The target is a 3-hydroxyacyl-CoA dehydrogenase from Protostomia, possibly a single domain of it.

Target sequence: MIFSDTPGFIVNRLLVPYLLEAVRMIERGDATAEDIDTAMKLGAGYPMGPIELLDYVGLDTSKYIVDGWKKRYPNEPSFKTSELLNKIVSEGKLGKKTGAGFYNYKK

Starting nanobody, numbered sequentially along the chain: QVQLVESGGGSVQAGGSLRLSCAASGNTDFVFAYGWFRQAPGKEREGVAALDLILETPYYADSVKGRFTVSLDNAKNTVYLQMNSLKPEDTALYYCAASDVILLLQPLNKRFYNYWGQGTQVTVSA

Folding the sequences together gives this model.
Amino acid sequence: MIFSDTPGFIVNRLLVPYLLEAVRMIERGDATAEDIDTAMKLGAGYPMGPIELLDYVGLDTSKYIVDGWKKRYPNEPSFKTSELLNKIVSEGKLGKKTGAGFYNYKK
Amino acid sequence: QVQLVESGGGSVQAGGSLRLSCAASGNTDFVFAYGWFRQAPGKEREGVAALDLILETPYYADSVKGRFTVSLDNAKNTVYLQMNSLKPEDTALYYCAASDVILLLQPLNKRFYNYWGQGTQVTVSA
Repeated sequence: MIFSDTPGFIVNRLLVPYLLEAVRMIERGDATAEDIDTAMKLGAGYPMGPIELLDYVGLDTSKYIVDGWKKRYPNEPSFKTSELLNKIVSEGKLGKKTGAGFYNYKK
Repeated sequence: QVQLVESGGGSVQAGGSLRLSCAASGNTDFVFAYGWFRQAPGKEREGVAALDLILETPYYADSVKGRFTVSLDNAKNTVYLQMNSLKPEDTALYYCAASDVILLLQPLNKRFYNYWGQGTQVTVSA
């Protein structure tokens, strides 16, 4: 994995904290997954909201990504792990691929 | 790190077909898109086809739509580019690339790909 100022690094460097903060909003009770995704799609024009994106990536993969960024930037508060994410993964709710994650999917 | 090894290049007459393969190894769990790019002499490397692994959606340059198909064999971690109805203008060095960008909105943009193969030559004679 390349850590530099390339366009791809910049996207992930900003996107990972954004995805984590969306999870933390749910954790704090600030908003529901559906409201967060709707607000970002309608308000900022995202093609997919942050919570549904995590479910599409897979929550086990998402956790592994977050943990990797935290290892590389251990003193950066924006990469703080989420206990909610960890809990959902431990329950085997890994996203769309398992039929449930933050959302429930058909099948 | 992700390692990419292309194969399947060669010479073919116009109207012919070739299938390129790209074997991916290493930390492929972090790959969210594979792309095929090509570079003709004196030209910039351009995106040809890509596969977004999150949305499971292929993307094609206008010049190859309907003629080329990108696909992935997950079990083998191998990406394919099926090239049909080949034209002399398809002559180029073809590269496989991989991206770890989580939400990639421009899948044919080489700037968002961090892992590259060494390329395989495709030559299409008139």

Every structure and binding outcome described here is a computational prediction, not a measurement.

What does F30K+R111N do to the starting nanobody? It is predicted to impair binding. In CDR1, F30 lies against target Y64 and I65, whereas lysine reaches only Y64. In CDR3, R111 grazes target P7 and G8, and asparagine grazes only P7. Lost hydrophobic contact is a plausible cause, though the edits are not separated.

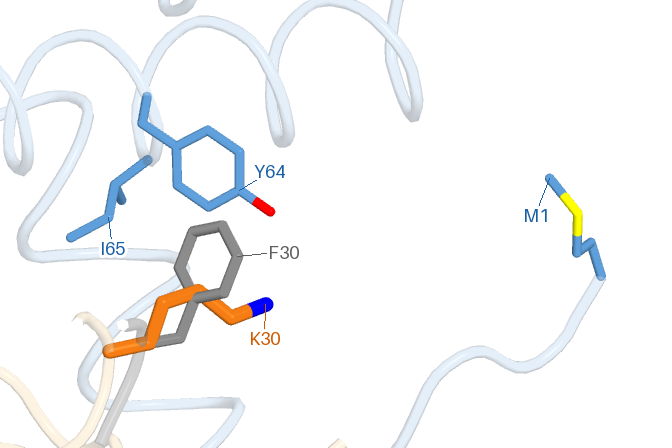
F30K beside target Y64 and I65, with the old side chain gray, the new one orange and target residues blue. These views use one predicted model apiece and draw its polar contacts as dashes; some don't hold up in repeat predictions, and the text doesn't count them.

How does F112P fare? Predicted binding is severely impaired. The CDR3 residue F112 rests on target P7 and V11, but with proline the nanobody cannot be placed reliably. Proline removes the aromatic ring and constrains the backbone, and either could matter.

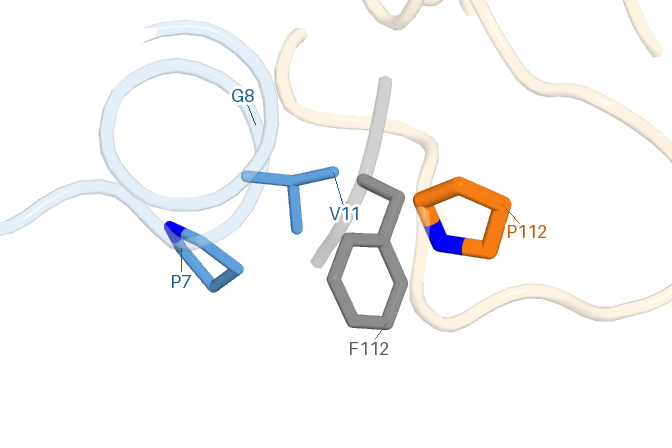
F112P with target P7, G8 and V11.

What follows from V101S+Y115V in CDR3? The pair is predicted to impair binding sharply. V101 fits against target G8 and V11, which the smaller, polar serine only brushes. Position 115 makes no lasting contact with either side chain. Binder I102 gains target I65, but F32 loses target V57 and L103 loses target P47, suggesting that the loops shift.

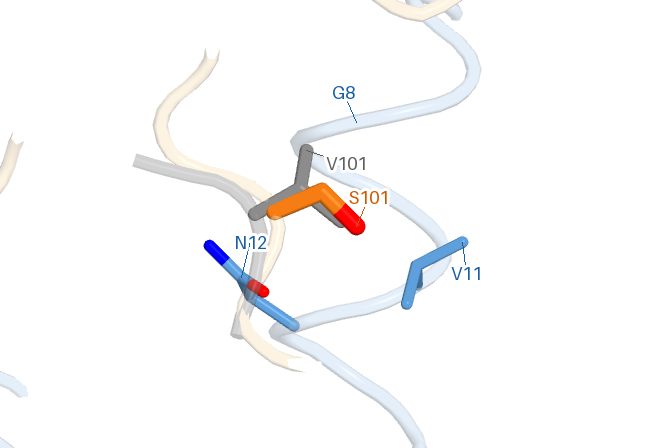
V101S with target G8, V11 and N12.

And I54W+I102S? These are predicted to impair binding greatly, leaving no dependable model of the complex. I54 in CDR2 normally touches target L53, Y56 and V57. I102 in CDR3 nestles among target N12, L15 and L53, with a backbone hydrogen bond to N12. Tryptophan may crowd one site, or serine may leave the other underfilled.

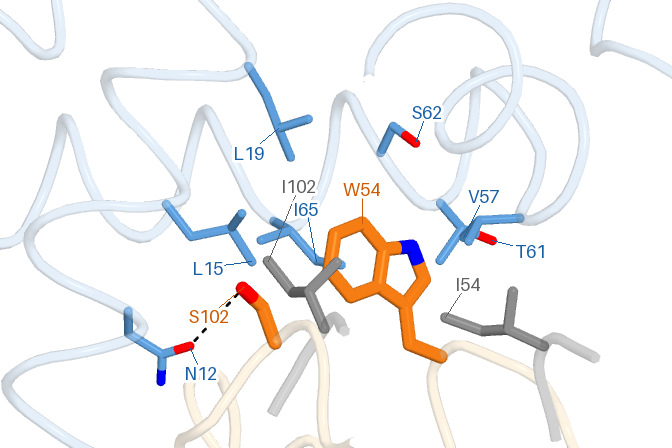
I102S and I54W with target residues including N12, L15, V57 and T61.

What is the effect of L55H in CDR2? Binding is predicted to be impaired. Leucine skims target M48, while histidine skims target Y56 instead, and binder L103 loses target P47. A polar ring may be a poor match for the nonpolar surface around M48.

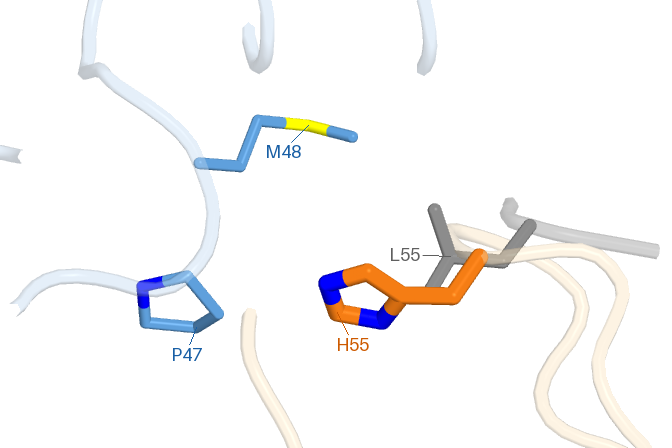
L55H with target P47 and M48.

How does F30Y+Y115V compare? Predicted binding is essentially unchanged. Tyrosine keeps the ring contacts with target Y64 and I65 and adds a hydrogen bond to the Y64 backbone, for no net gain. Binder I102 again gains target I65 while F32 loses target V57. Since Y115V is tolerated here, V101S is the likelier culprit in the earlier pairing. The starting design remains the current lead.

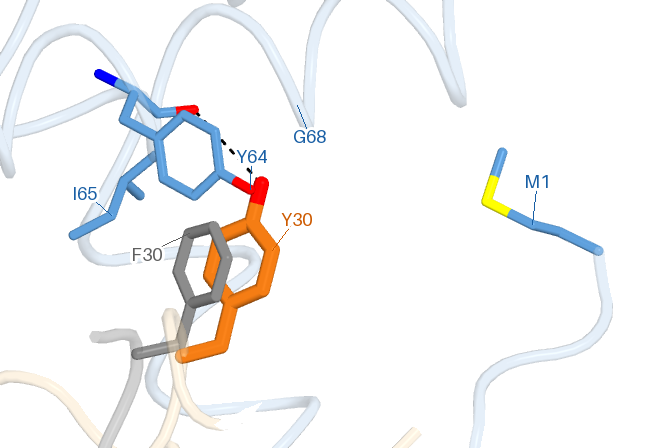
F30Y with target Y64, I65 and G68.

What happens with F32V in CDR1? It is predicted to impair binding heavily. Phenylalanine spans target V57, T61 and I65, but valine only just reaches the last two. Binder I102 gives up its packing against target N12 and L53 while picking up L19, and binder L103 loses target P47. A new hydrogen bond from binder N27 to target Y64 does not compensate. The large ring seems to seat the neighboring loop as well as its own.

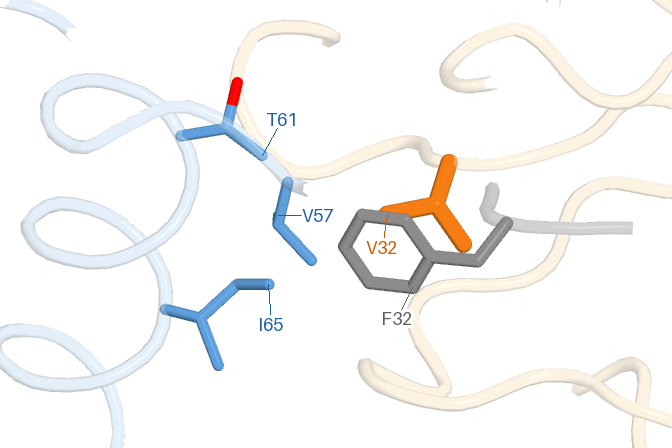
F32V with target V57, T61 and I65.

What does D29R do in CDR1? It is predicted to improve binding. Aspartate hardly meets target T61, whereas arginine hydrogen-bonds to it and forms a salt bridge with target D60. Replacing a negative charge near an acidic residue with a long, positive side chain probably outweighs the contact that binder I54 loses with target Y56. This design becomes the current lead.

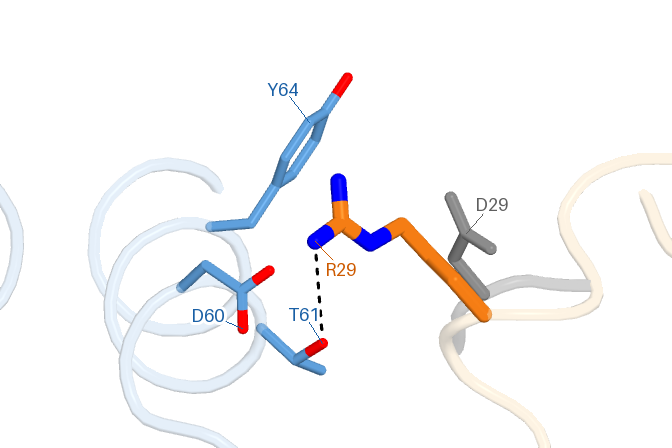
D29R with target D60, T61 and Y64.

What comes of adding L55M+V101T? Together they are predicted to improve binding, and both join the current lead. Flexible methionine settles against target M48, which leucine only skimmed. Threonine preserves valine's contacts with target G8 and V11, perhaps because it has the branched shape that serine lacks. Neither edit can be credited alone.

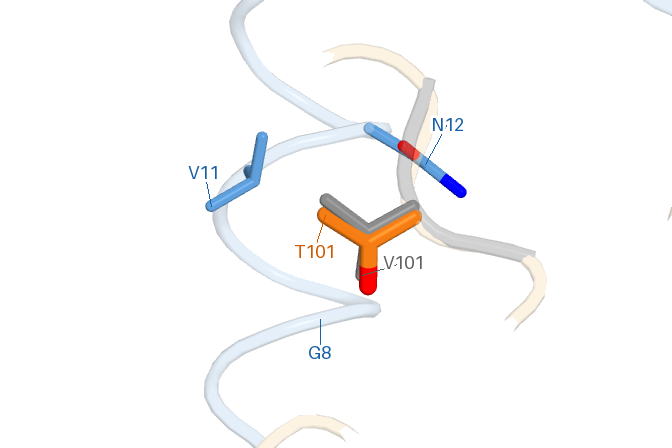
V101T with target G8, V11 and N12.

How does the current lead respond to D100Y+F112L in CDR3? Its predicted binding is strongly impaired. Tyrosine retains the backbone hydrogen bond from position 100 to target N12 and adds contact with G8. Leucine, like phenylalanine, touches target P7. However, binder R29 loses its links to target D60 and T61, so the added bulk may tilt the nanobody.

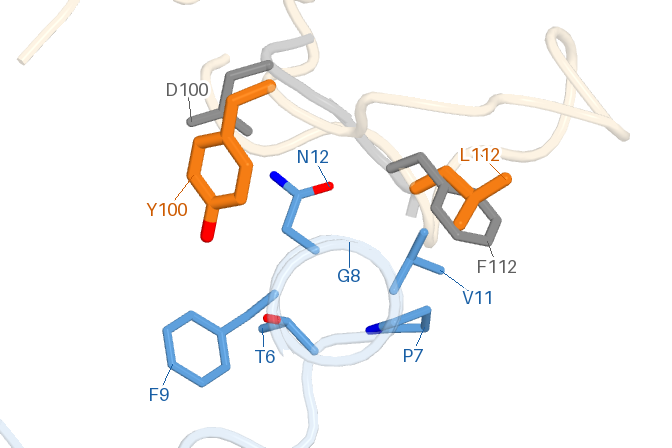
D100Y and F112L with target P7, G8, V11 and N12.

What about L105V+F112I, also in CDR3? The prediction is impaired binding. Valine keeps leucine's contact with target P47, but isoleucine at 112 no longer holds target P7. That loss is the more visible explanation, although both edits may contribute.

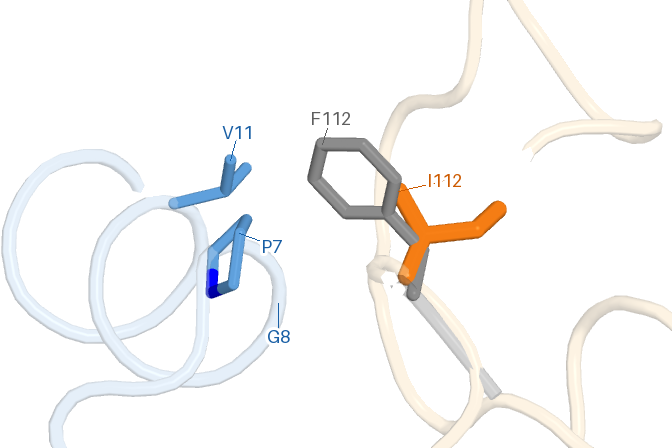
F112I with target P7, G8 and V11.

What does F112L do by itself? It is predicted to impair binding. Leucine still touches target P7, so the contacts alone do not explain this, but a flat aromatic ring may fit against proline better. The drop is smaller than with D100Y+F112L, which suggests that D100Y adds a cost of its own.

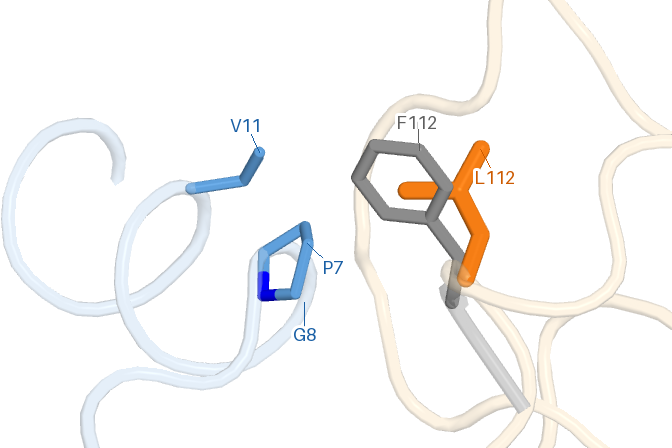
F112L with target P7, G8 and V11.

Where does R29L+L105A leave the design? Binding is predicted to stay about level, so the current lead stands. Leucine at 29 keeps contact with target T61 and Y64 but gives up the salt bridge and hydrogen bond. Alanine at 105 only grazes target P47. Binder I54 gains target L53, while F32 loses target T61. The salt bridge thus looks dispensable here, and part of arginine's benefit may come from packing and from removing aspartate.

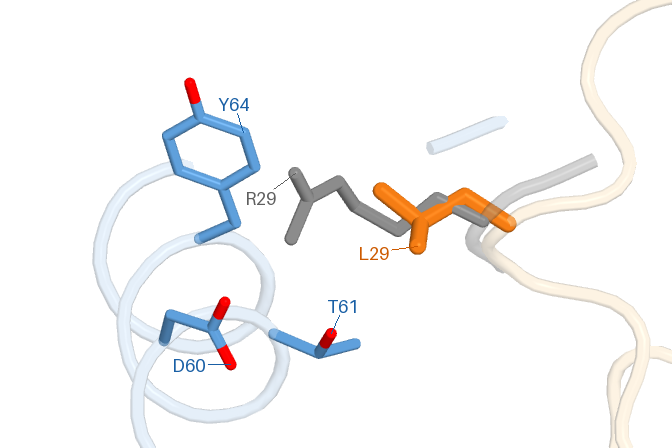
R29L with target D60, T61 and Y64.

What is the result of D52S+L105A? This pair is predicted to improve binding and enters the current lead. Position 52 in CDR2 has no persistent target contact before or after, and alanine again loosens the contact with target P47. Binder L103 loses target Y46, but I54 gains target M48, and E56 forms a salt bridge with target K96. Removing aspartate may let CDR2 settle differently, though D52S is never tested alone.

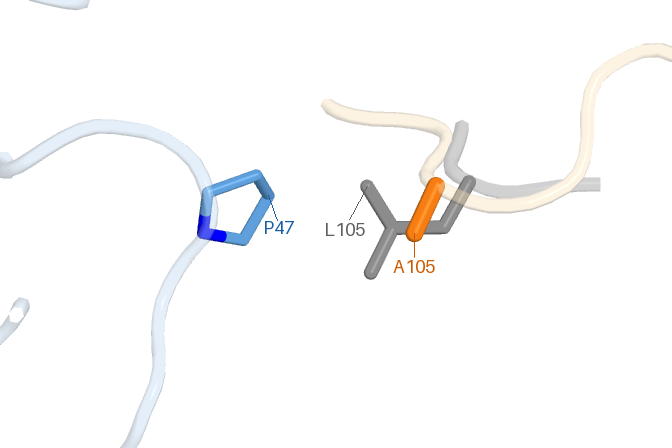
L105A with target P47.

How does R29G+F112R turn out? It is predicted to impair binding drastically, and no trustworthy placement emerges. Glycine removes the side chain that meets target D60, T61 and Y64, while arginine puts a charge where the ring meets target P7. Weakening both sites at once may be too much.

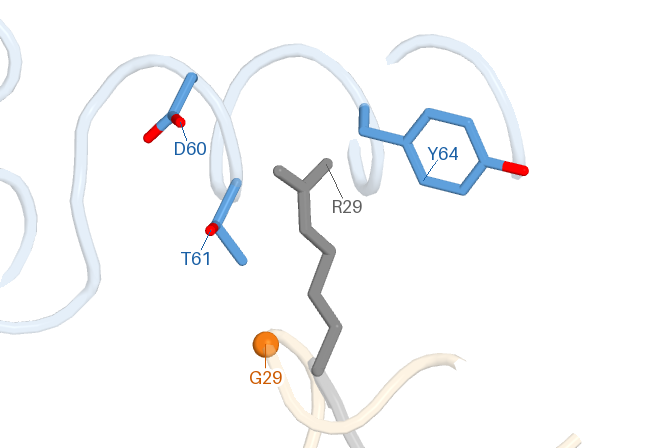
R29G with target D60, T61 and Y64.

What does L103V do in CDR3? It is predicted to impair binding. Leucine bridges target P47 and L53, while valine touches only L53, apparently being too short to span both.

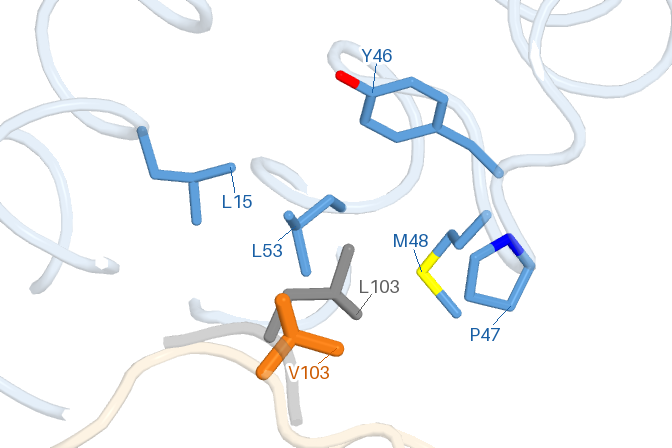
L103V with target residues including P47, M48 and L53.

The best design overall carries D29R+D52S+L55M+V101T+L105A. It is predicted to improve binding greatly over the start, and its interface is modelled with confidence.

Final sequence: QVQLVESGGGSVQAGGSLRLSCAASGNTRFVFAYGWFRQAPGKEREGVAALSLIMETPYYADSVKGRFTVSLDNAKNTVYLQMNSLKPEDTALYYCAASDTILLAQPLNKRFYNYWGQGTQVTVSA

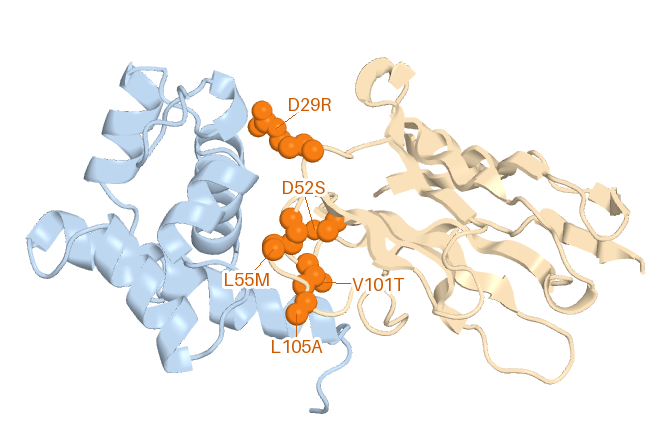
The whole final complex, with the target pale blue, the binder pale orange and side chains that differ from the start as orange spheres.

For this target, the predictions favor a largely hydrophobic binding surface with charge pairs alongside it. In CDR1, they favor F32 against target V57, T61 and I65, an aromatic ring at 30 against target Y64 and I65, and a long, nonacidic side chain at 29 near target D60. In CDR2, the favored combination has I54 and M55 around target M48, serine at 52, and E56 paired with target K96.

In CDR3, the backbone at 100 and 102 hydrogen-bonds to target N12. The predictions favor a small branched residue at 101 against target G8 and V11, I102 against target L15 and L53, L103 bridging target P47 and L53, and phenylalanine at 112 on target P7. Position 105 can be small.

The clearest things to avoid are valine at 32 or 103, histidine at 55, and replacing F112. Lysine at 30, serine at 101 or 102, and bulky rings at 54 or 100 are also suspect, though they are only tested alongside other edits.